The chemical problem on 60S ribosomal protein L27 is that this site is largely loop and strand, with hydrophobic side chains interspersed among basic residues and exposed backbone. A helical minibinder, here 88 residues long, has to cover the greasy parts without leaving the polar groups stranded.

Target sequence: MKFLKTGKVVLLLGGRYAGKKAVIIKPHDDGTEGRAYGHALVCGLSKEPRKVTKRLGVKKLAKRSSLKAFVKVVNYQHLMPTRYSLTEVNLKSLVTPELLQNKDAKIAFRKEAKKLLEAKFKTGGNKWFFSKLRF

Starting binder: DLRRLQRELDRLLERLPKKDRREVRRLMRNGFRILMRTRNPELREVVLEGMEDIIDDAEEILEEDGEPPSAARALRRLFRRVKRVVRS

All structures and binding changes here are computed, not measured in the lab. Each variant is compared with the template, meaning the best design so far.

## Variant 1: I54K

Basically, I54K pushes predicted binding sharply downward. In binder helix 3, Ile54 rests against target Phe3 and Pro81. The lysine variant cannot be placed reliably, probably because burying a charge on this nonpolar patch is costly.

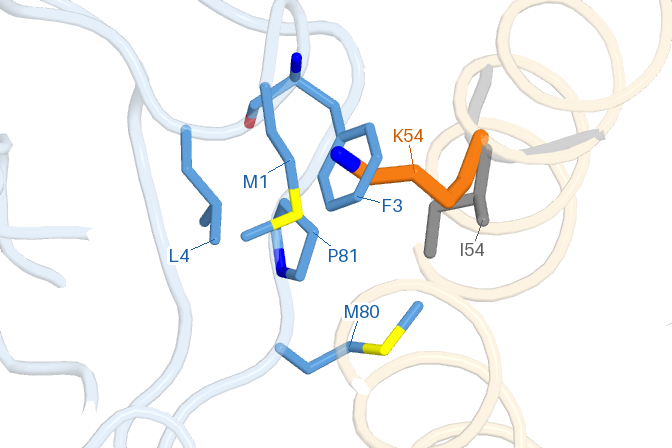
I54K laid onto the earlier pose, with the old side chain gray, the new one orange, and target residues including Phe3 and Pro81 blue. The close-ups each come from a single predicted structure, whose polar contacts are dashed; the text goes by what most predictions agree on, which may be fewer bonds.

## Variant 2: L27G

Engineered into the template, L27G preserves modelled binding. Leu27, in helix 2, touches target Phe3, Leu4 and Leu79, while glycine only grazes target Met80. New contacts elsewhere, including a salt bridge from binder Lys19 to target Asp30, may compensate. The template is unchanged.

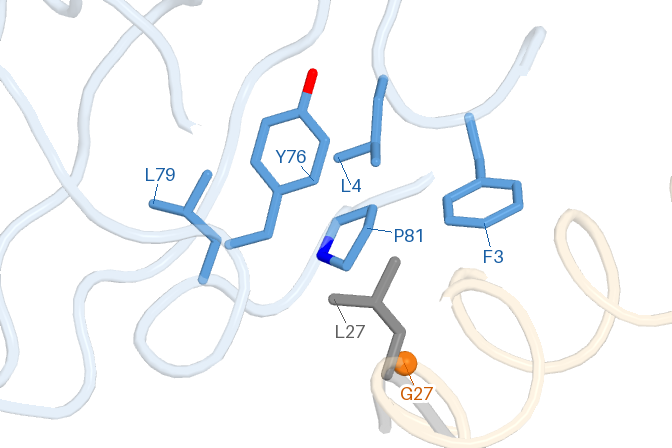
L27G beside target Phe3, Leu4 and Leu79.

## Variant 3: V46W

There is reason to expect that V46W makes binding weaker. Val46, in helix 3, nestles against target Thr82, Tyr84 and Trp128. Tryptophan yields no dependable pose, which suggests too much bulk for this spot.

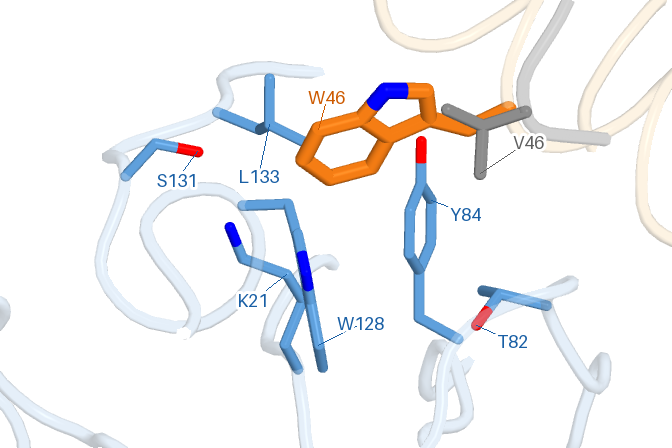
V46W near target Thr82, Tyr84 and Trp128.

## Variant 4: I54L

Per the model, binding after I54L moves downward. Leucine keeps target Phe3 but loses Pro81, and binder Asp53 loses its salt bridge to target Lys8. The two side chains are isomers, so branching probably matters.

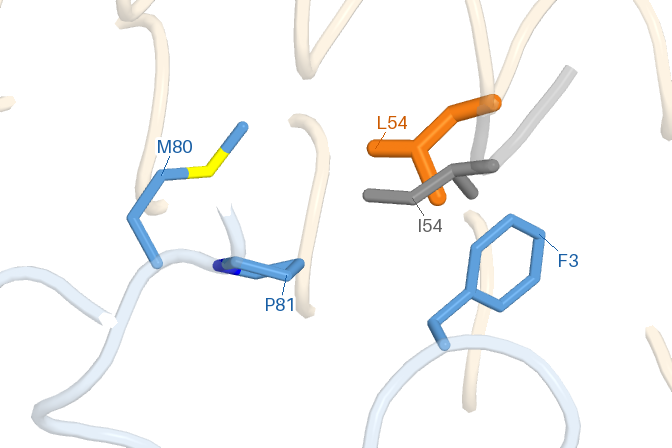
I54L with target Phe3, Met80 and Pro81.

## Variant 5: I34L

The modelled interface after I34L is plausibly much more stable. Ile34, in helix 2, contacts target Leu13 and Met80, and leucine adds target Leu11 and Phe135. Branching farther from the backbone seems to suit this hydrophobic cluster. This variant becomes the template.

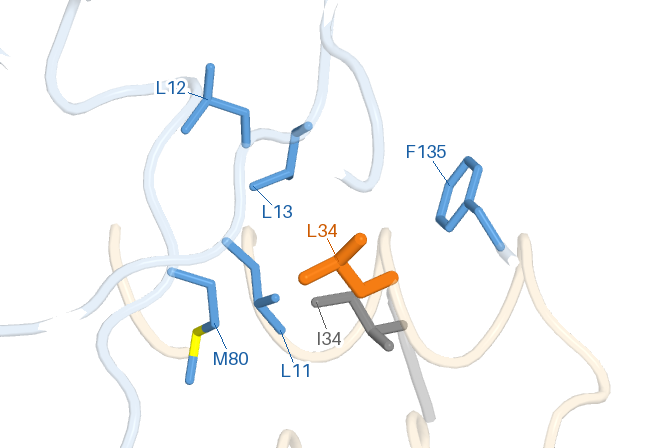
I34L among target Leu11, Leu13, Met80 and Phe135.

## Variant 6: L27A

With L27A, this binder is predicted to grip the target far worse. Leu27 now touches target Phe3 and Pro81, and alanine retains only Pro81. Lost packing may contribute, but glycine is tolerated in the starting design, so size alone cannot explain it.

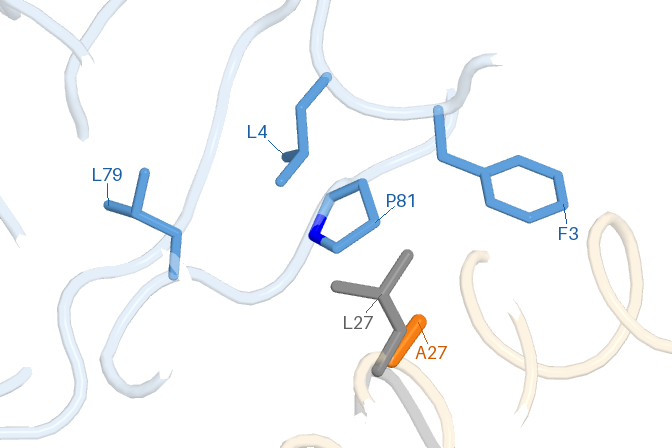
L27A facing target Phe3 and Pro81.

## Variant 7: E14D, E23L and L27A

Together, E14D, E23L and L27A push predicted binding upward. In helix 2, Glu23 touches only target Met1, whereas leucine also reaches Asp29 and Tyr76. Ala27 this time keeps target Phe3 and drops Pro81, while position 14, in helix 1, has no consistent contact either way. Binder Glu49 and Asp53 gain salt bridges to target Arg83 and Lys8.

Leu23 may offset the smaller alanine, but its contribution is not isolated. All three mutations enter the template.

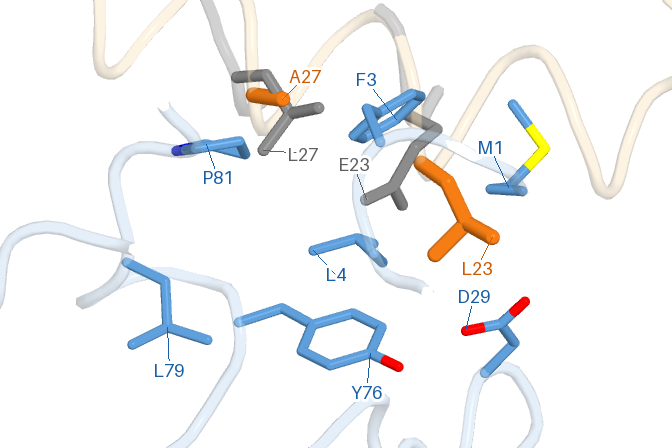
E23L and L27A with target Met1, Phe3, Asp29 and Tyr76.

## Variant 8: D57Y

Built into the new template, D57Y loosens computed binding. Asp57, in helix 3, hydrogen-bonds to the backbone of target Lys2 and Phe3. Tyrosine adds contact with target Met1 but forfeits those bonds, apparently a poor trade.

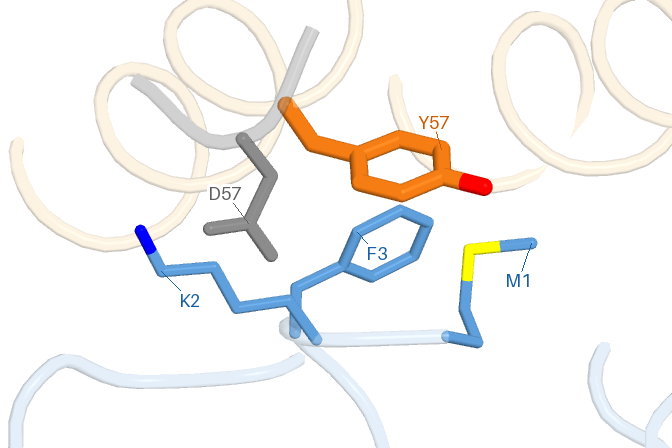
D57Y alongside target Met1, Lys2 and Phe3.

## Variant 9: I54V

I54V can be expected to make binding neither stronger nor weaker. Like leucine, valine keeps target Phe3 and loses Pro81, which binder Ala27 now touches. Valine shares isoleucine's beta branching, a possible reason it is tolerated, though the template has also changed. Ile54 stays.

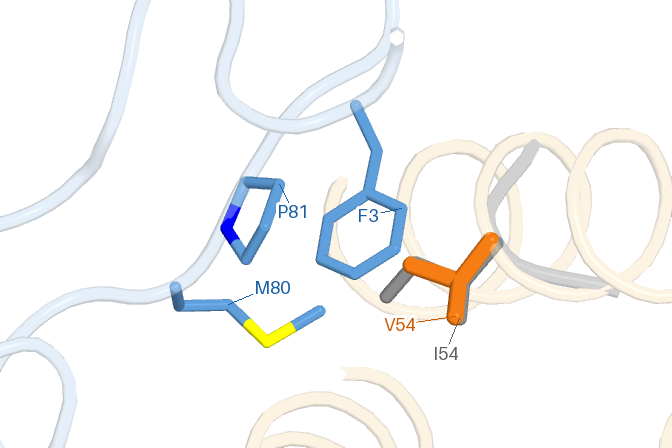
I54V near target Phe3 and Pro81.

## Variant 10: N30L

According to the model, binding after N30L falls steeply. Asn30, in helix 2, hydrogen-bonds to the backbone of target Tyr76, Gln77 and Leu79. Leucine keeps target Leu13 and adds Met80, but likely leaves those backbone groups without a partner.

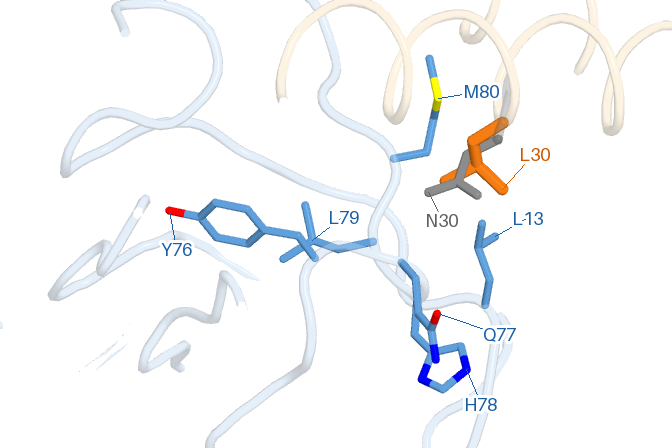
N30L with target Leu13, Tyr76, Gln77 and Leu79.

## Variant 11: L23K

After L23K, the predicted interface is about as stable as before. Lysine keeps target Met1, loses Tyr76 and forms a salt bridge with Asp29, while the bridge from binder Asp53 to target Lys8 disappears. Gains and losses may cancel, and Leu23 stays.

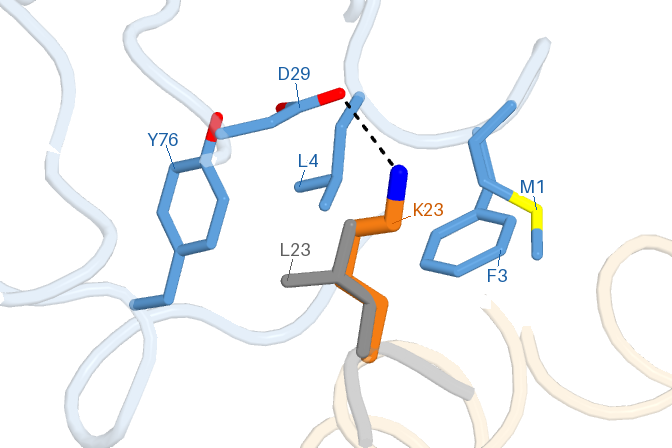
L23K beside target Met1, Asp29 and Tyr76.

## Variant 12: L23Q, V46I and V85L

With L23Q, V46I and V85L, the binder's modelled grip is far worse. Gln23 swaps packing against target Asp29 for a hydrogen bond to its backbone. Ile46 keeps valine's partners, and position 85, in helix 4, has no lasting target contact before or after. These contacts neither explain the drop nor single out a mutation.

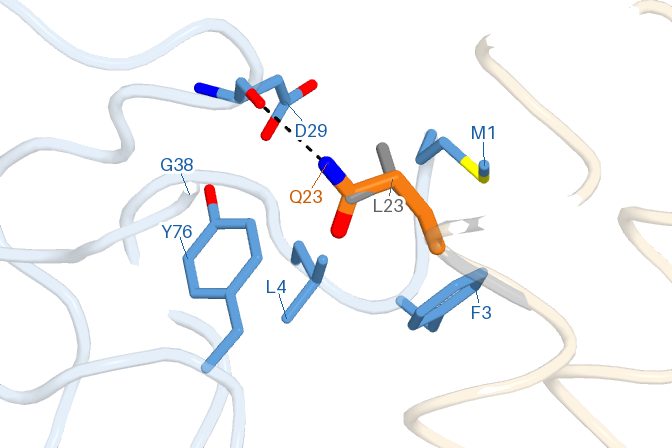
L23Q near target Met1, Asp29 and Tyr76.

## Variant 13: E60Q

Basically, E60Q leaves predicted binding where it is. The salt bridge from Glu60, in helix 3, to target Lys2 becomes a hydrogen bond, so the charge seems dispensable. The template keeps glutamate.

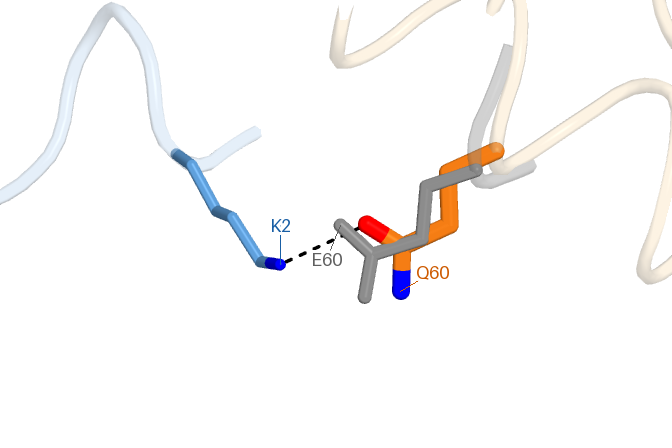
E60Q beside target Lys2.

## Variant 14: A27Q

Introduced into the template, A27Q greatly loosens modelled binding. Glutamine retains target Phe3 and adds hydrogen bonds to the backbone of Tyr76 and Leu79. However, binder Asn30 loses its bond to target Tyr76, and binder Leu23 and Val24 lose packing. Glutamine may be displacing its neighbours.

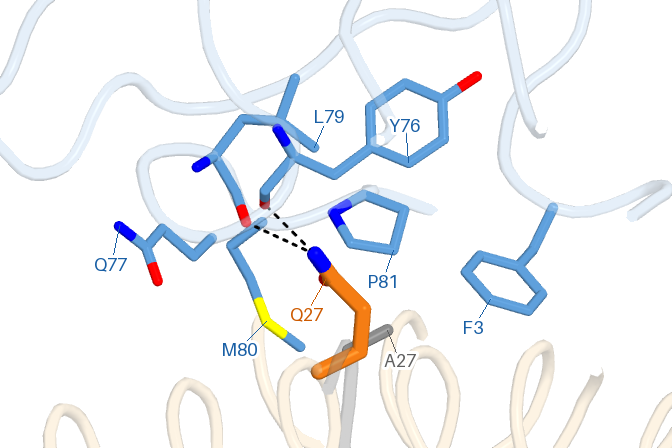
A27Q among target Phe3, Tyr76 and Leu79.

## Variant 15: V46Y

V46Y is expected to weaken binding. Tyrosine gives up target Thr82, reaches Tyr84 and Leu133, and hydrogen-bonds to Trp128. As with tryptophan, a large ring probably fits poorly, despite the added contacts.

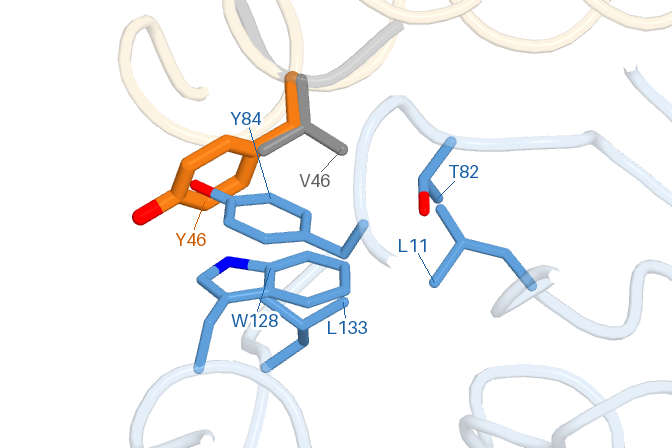
V46Y with target Thr82, Tyr84, Trp128 and Leu133.

## Variant 16: L34Y

Per the model, L34Y moves binding downward. Tyrosine keeps leucine's partners, adds target Leu11 and hydrogen-bonds to the backbone of Leu12. Meanwhile, binder Asp53 and Asp57 lose polar links to target Lys8 and Lys2, hinting that the ring shifts how the binder sits.

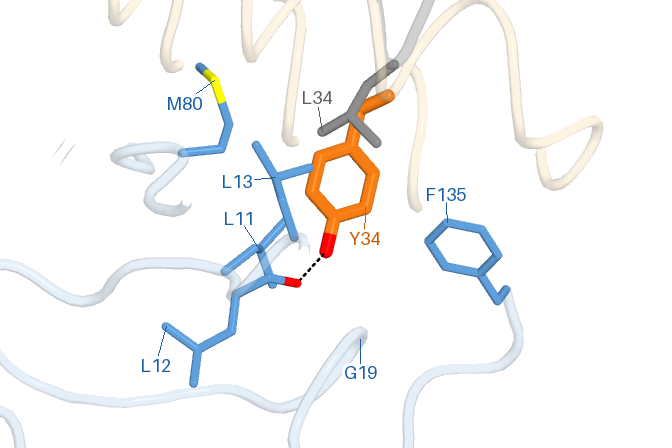
L34Y among target Leu11, Leu12, Leu13, Met80 and Phe135.

## Variant 17: T38Y

The computed interface after T38Y is plausibly more stable. Thr38, in the loop following helix 2, makes no consistent target contact. Tyrosine reaches target Phe135, likely extending the hydrophobic interface, and binder Glu42 picks up target Leu133. The mutation is carried forward.

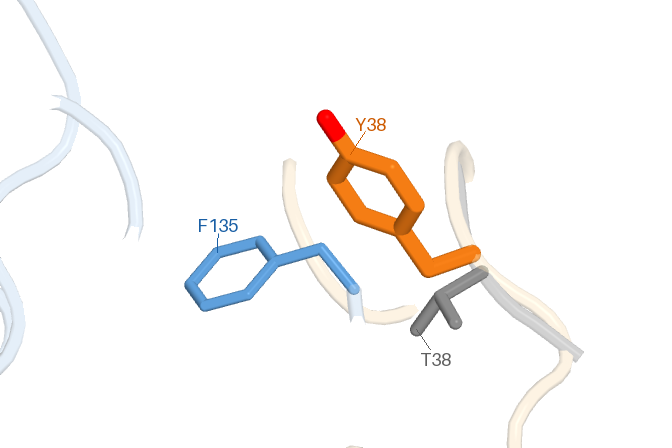
T38Y beside target Phe135.

## Variant 18: E60K

With E60K, the binder is predicted to grip about the same. The salt bridge to target Lys2 vanishes, and the new lysine finds no steady partner. That pairing evidently adds little, perhaps because water competes for both charges. Glu60 stays.

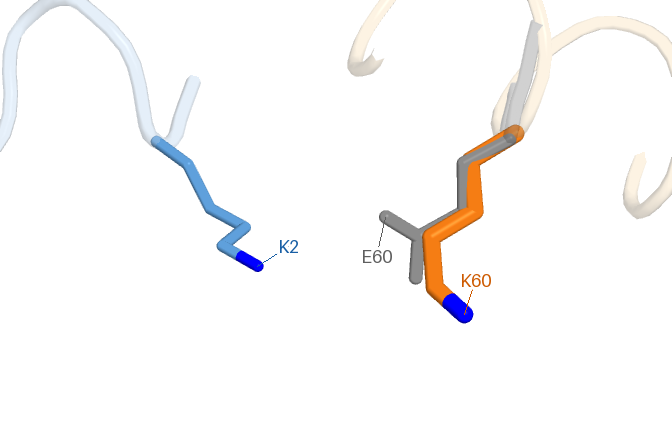
E60K near target Lys2.

## What the predictions favor

The best design is variant 17, which carries E14D, E23L, L27A, I34L and T38Y. It has a confidently modelled interface and is predicted to bind far better than the start.

Final binder: DLRRLQRELDRLLDRLPKKDRRLVRRAMRNGFRLLMRYRNPELREVVLEGMEDIIDDAEEILEEDGEPPSAARALRRLFRRVKRVVRS

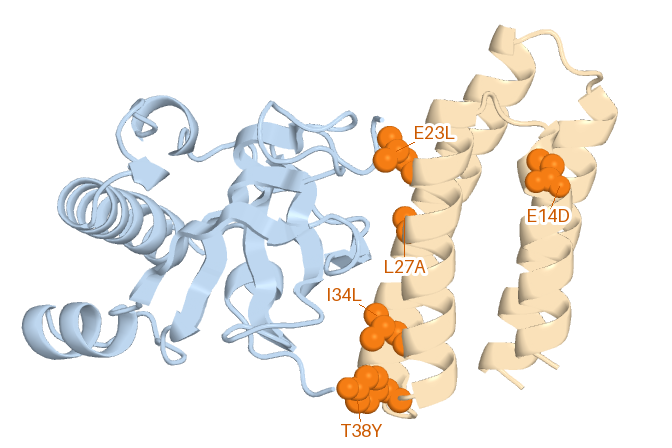
The final complex, with the target pale blue, the binder pale orange and side chains that differ from the start as orange spheres.

The predictions favor closely fitted hydrophobic side chains: leucine at binder position 34 against target Leu13, Met80 and Phe135, tyrosine at 38 against that same phenylalanine, valine at 46 by target Thr82 and Trp128, and isoleucine or valine at 54 over target Phe3. They also favor short polar residues facing exposed target backbone, namely binder Asn30 and Asp57.

Binder position 23 accepts leucine or lysine, and charge at 60 matters little. Position 27 depends on context, with alanine faring well only alongside E14D and E23L. The things to avoid in the binder are lysine or leucine at 54, aromatic rings at 34 or 46, glutamine at 27, and giving up the backbone hydrogen bonds at 30 or 57 for extra packing.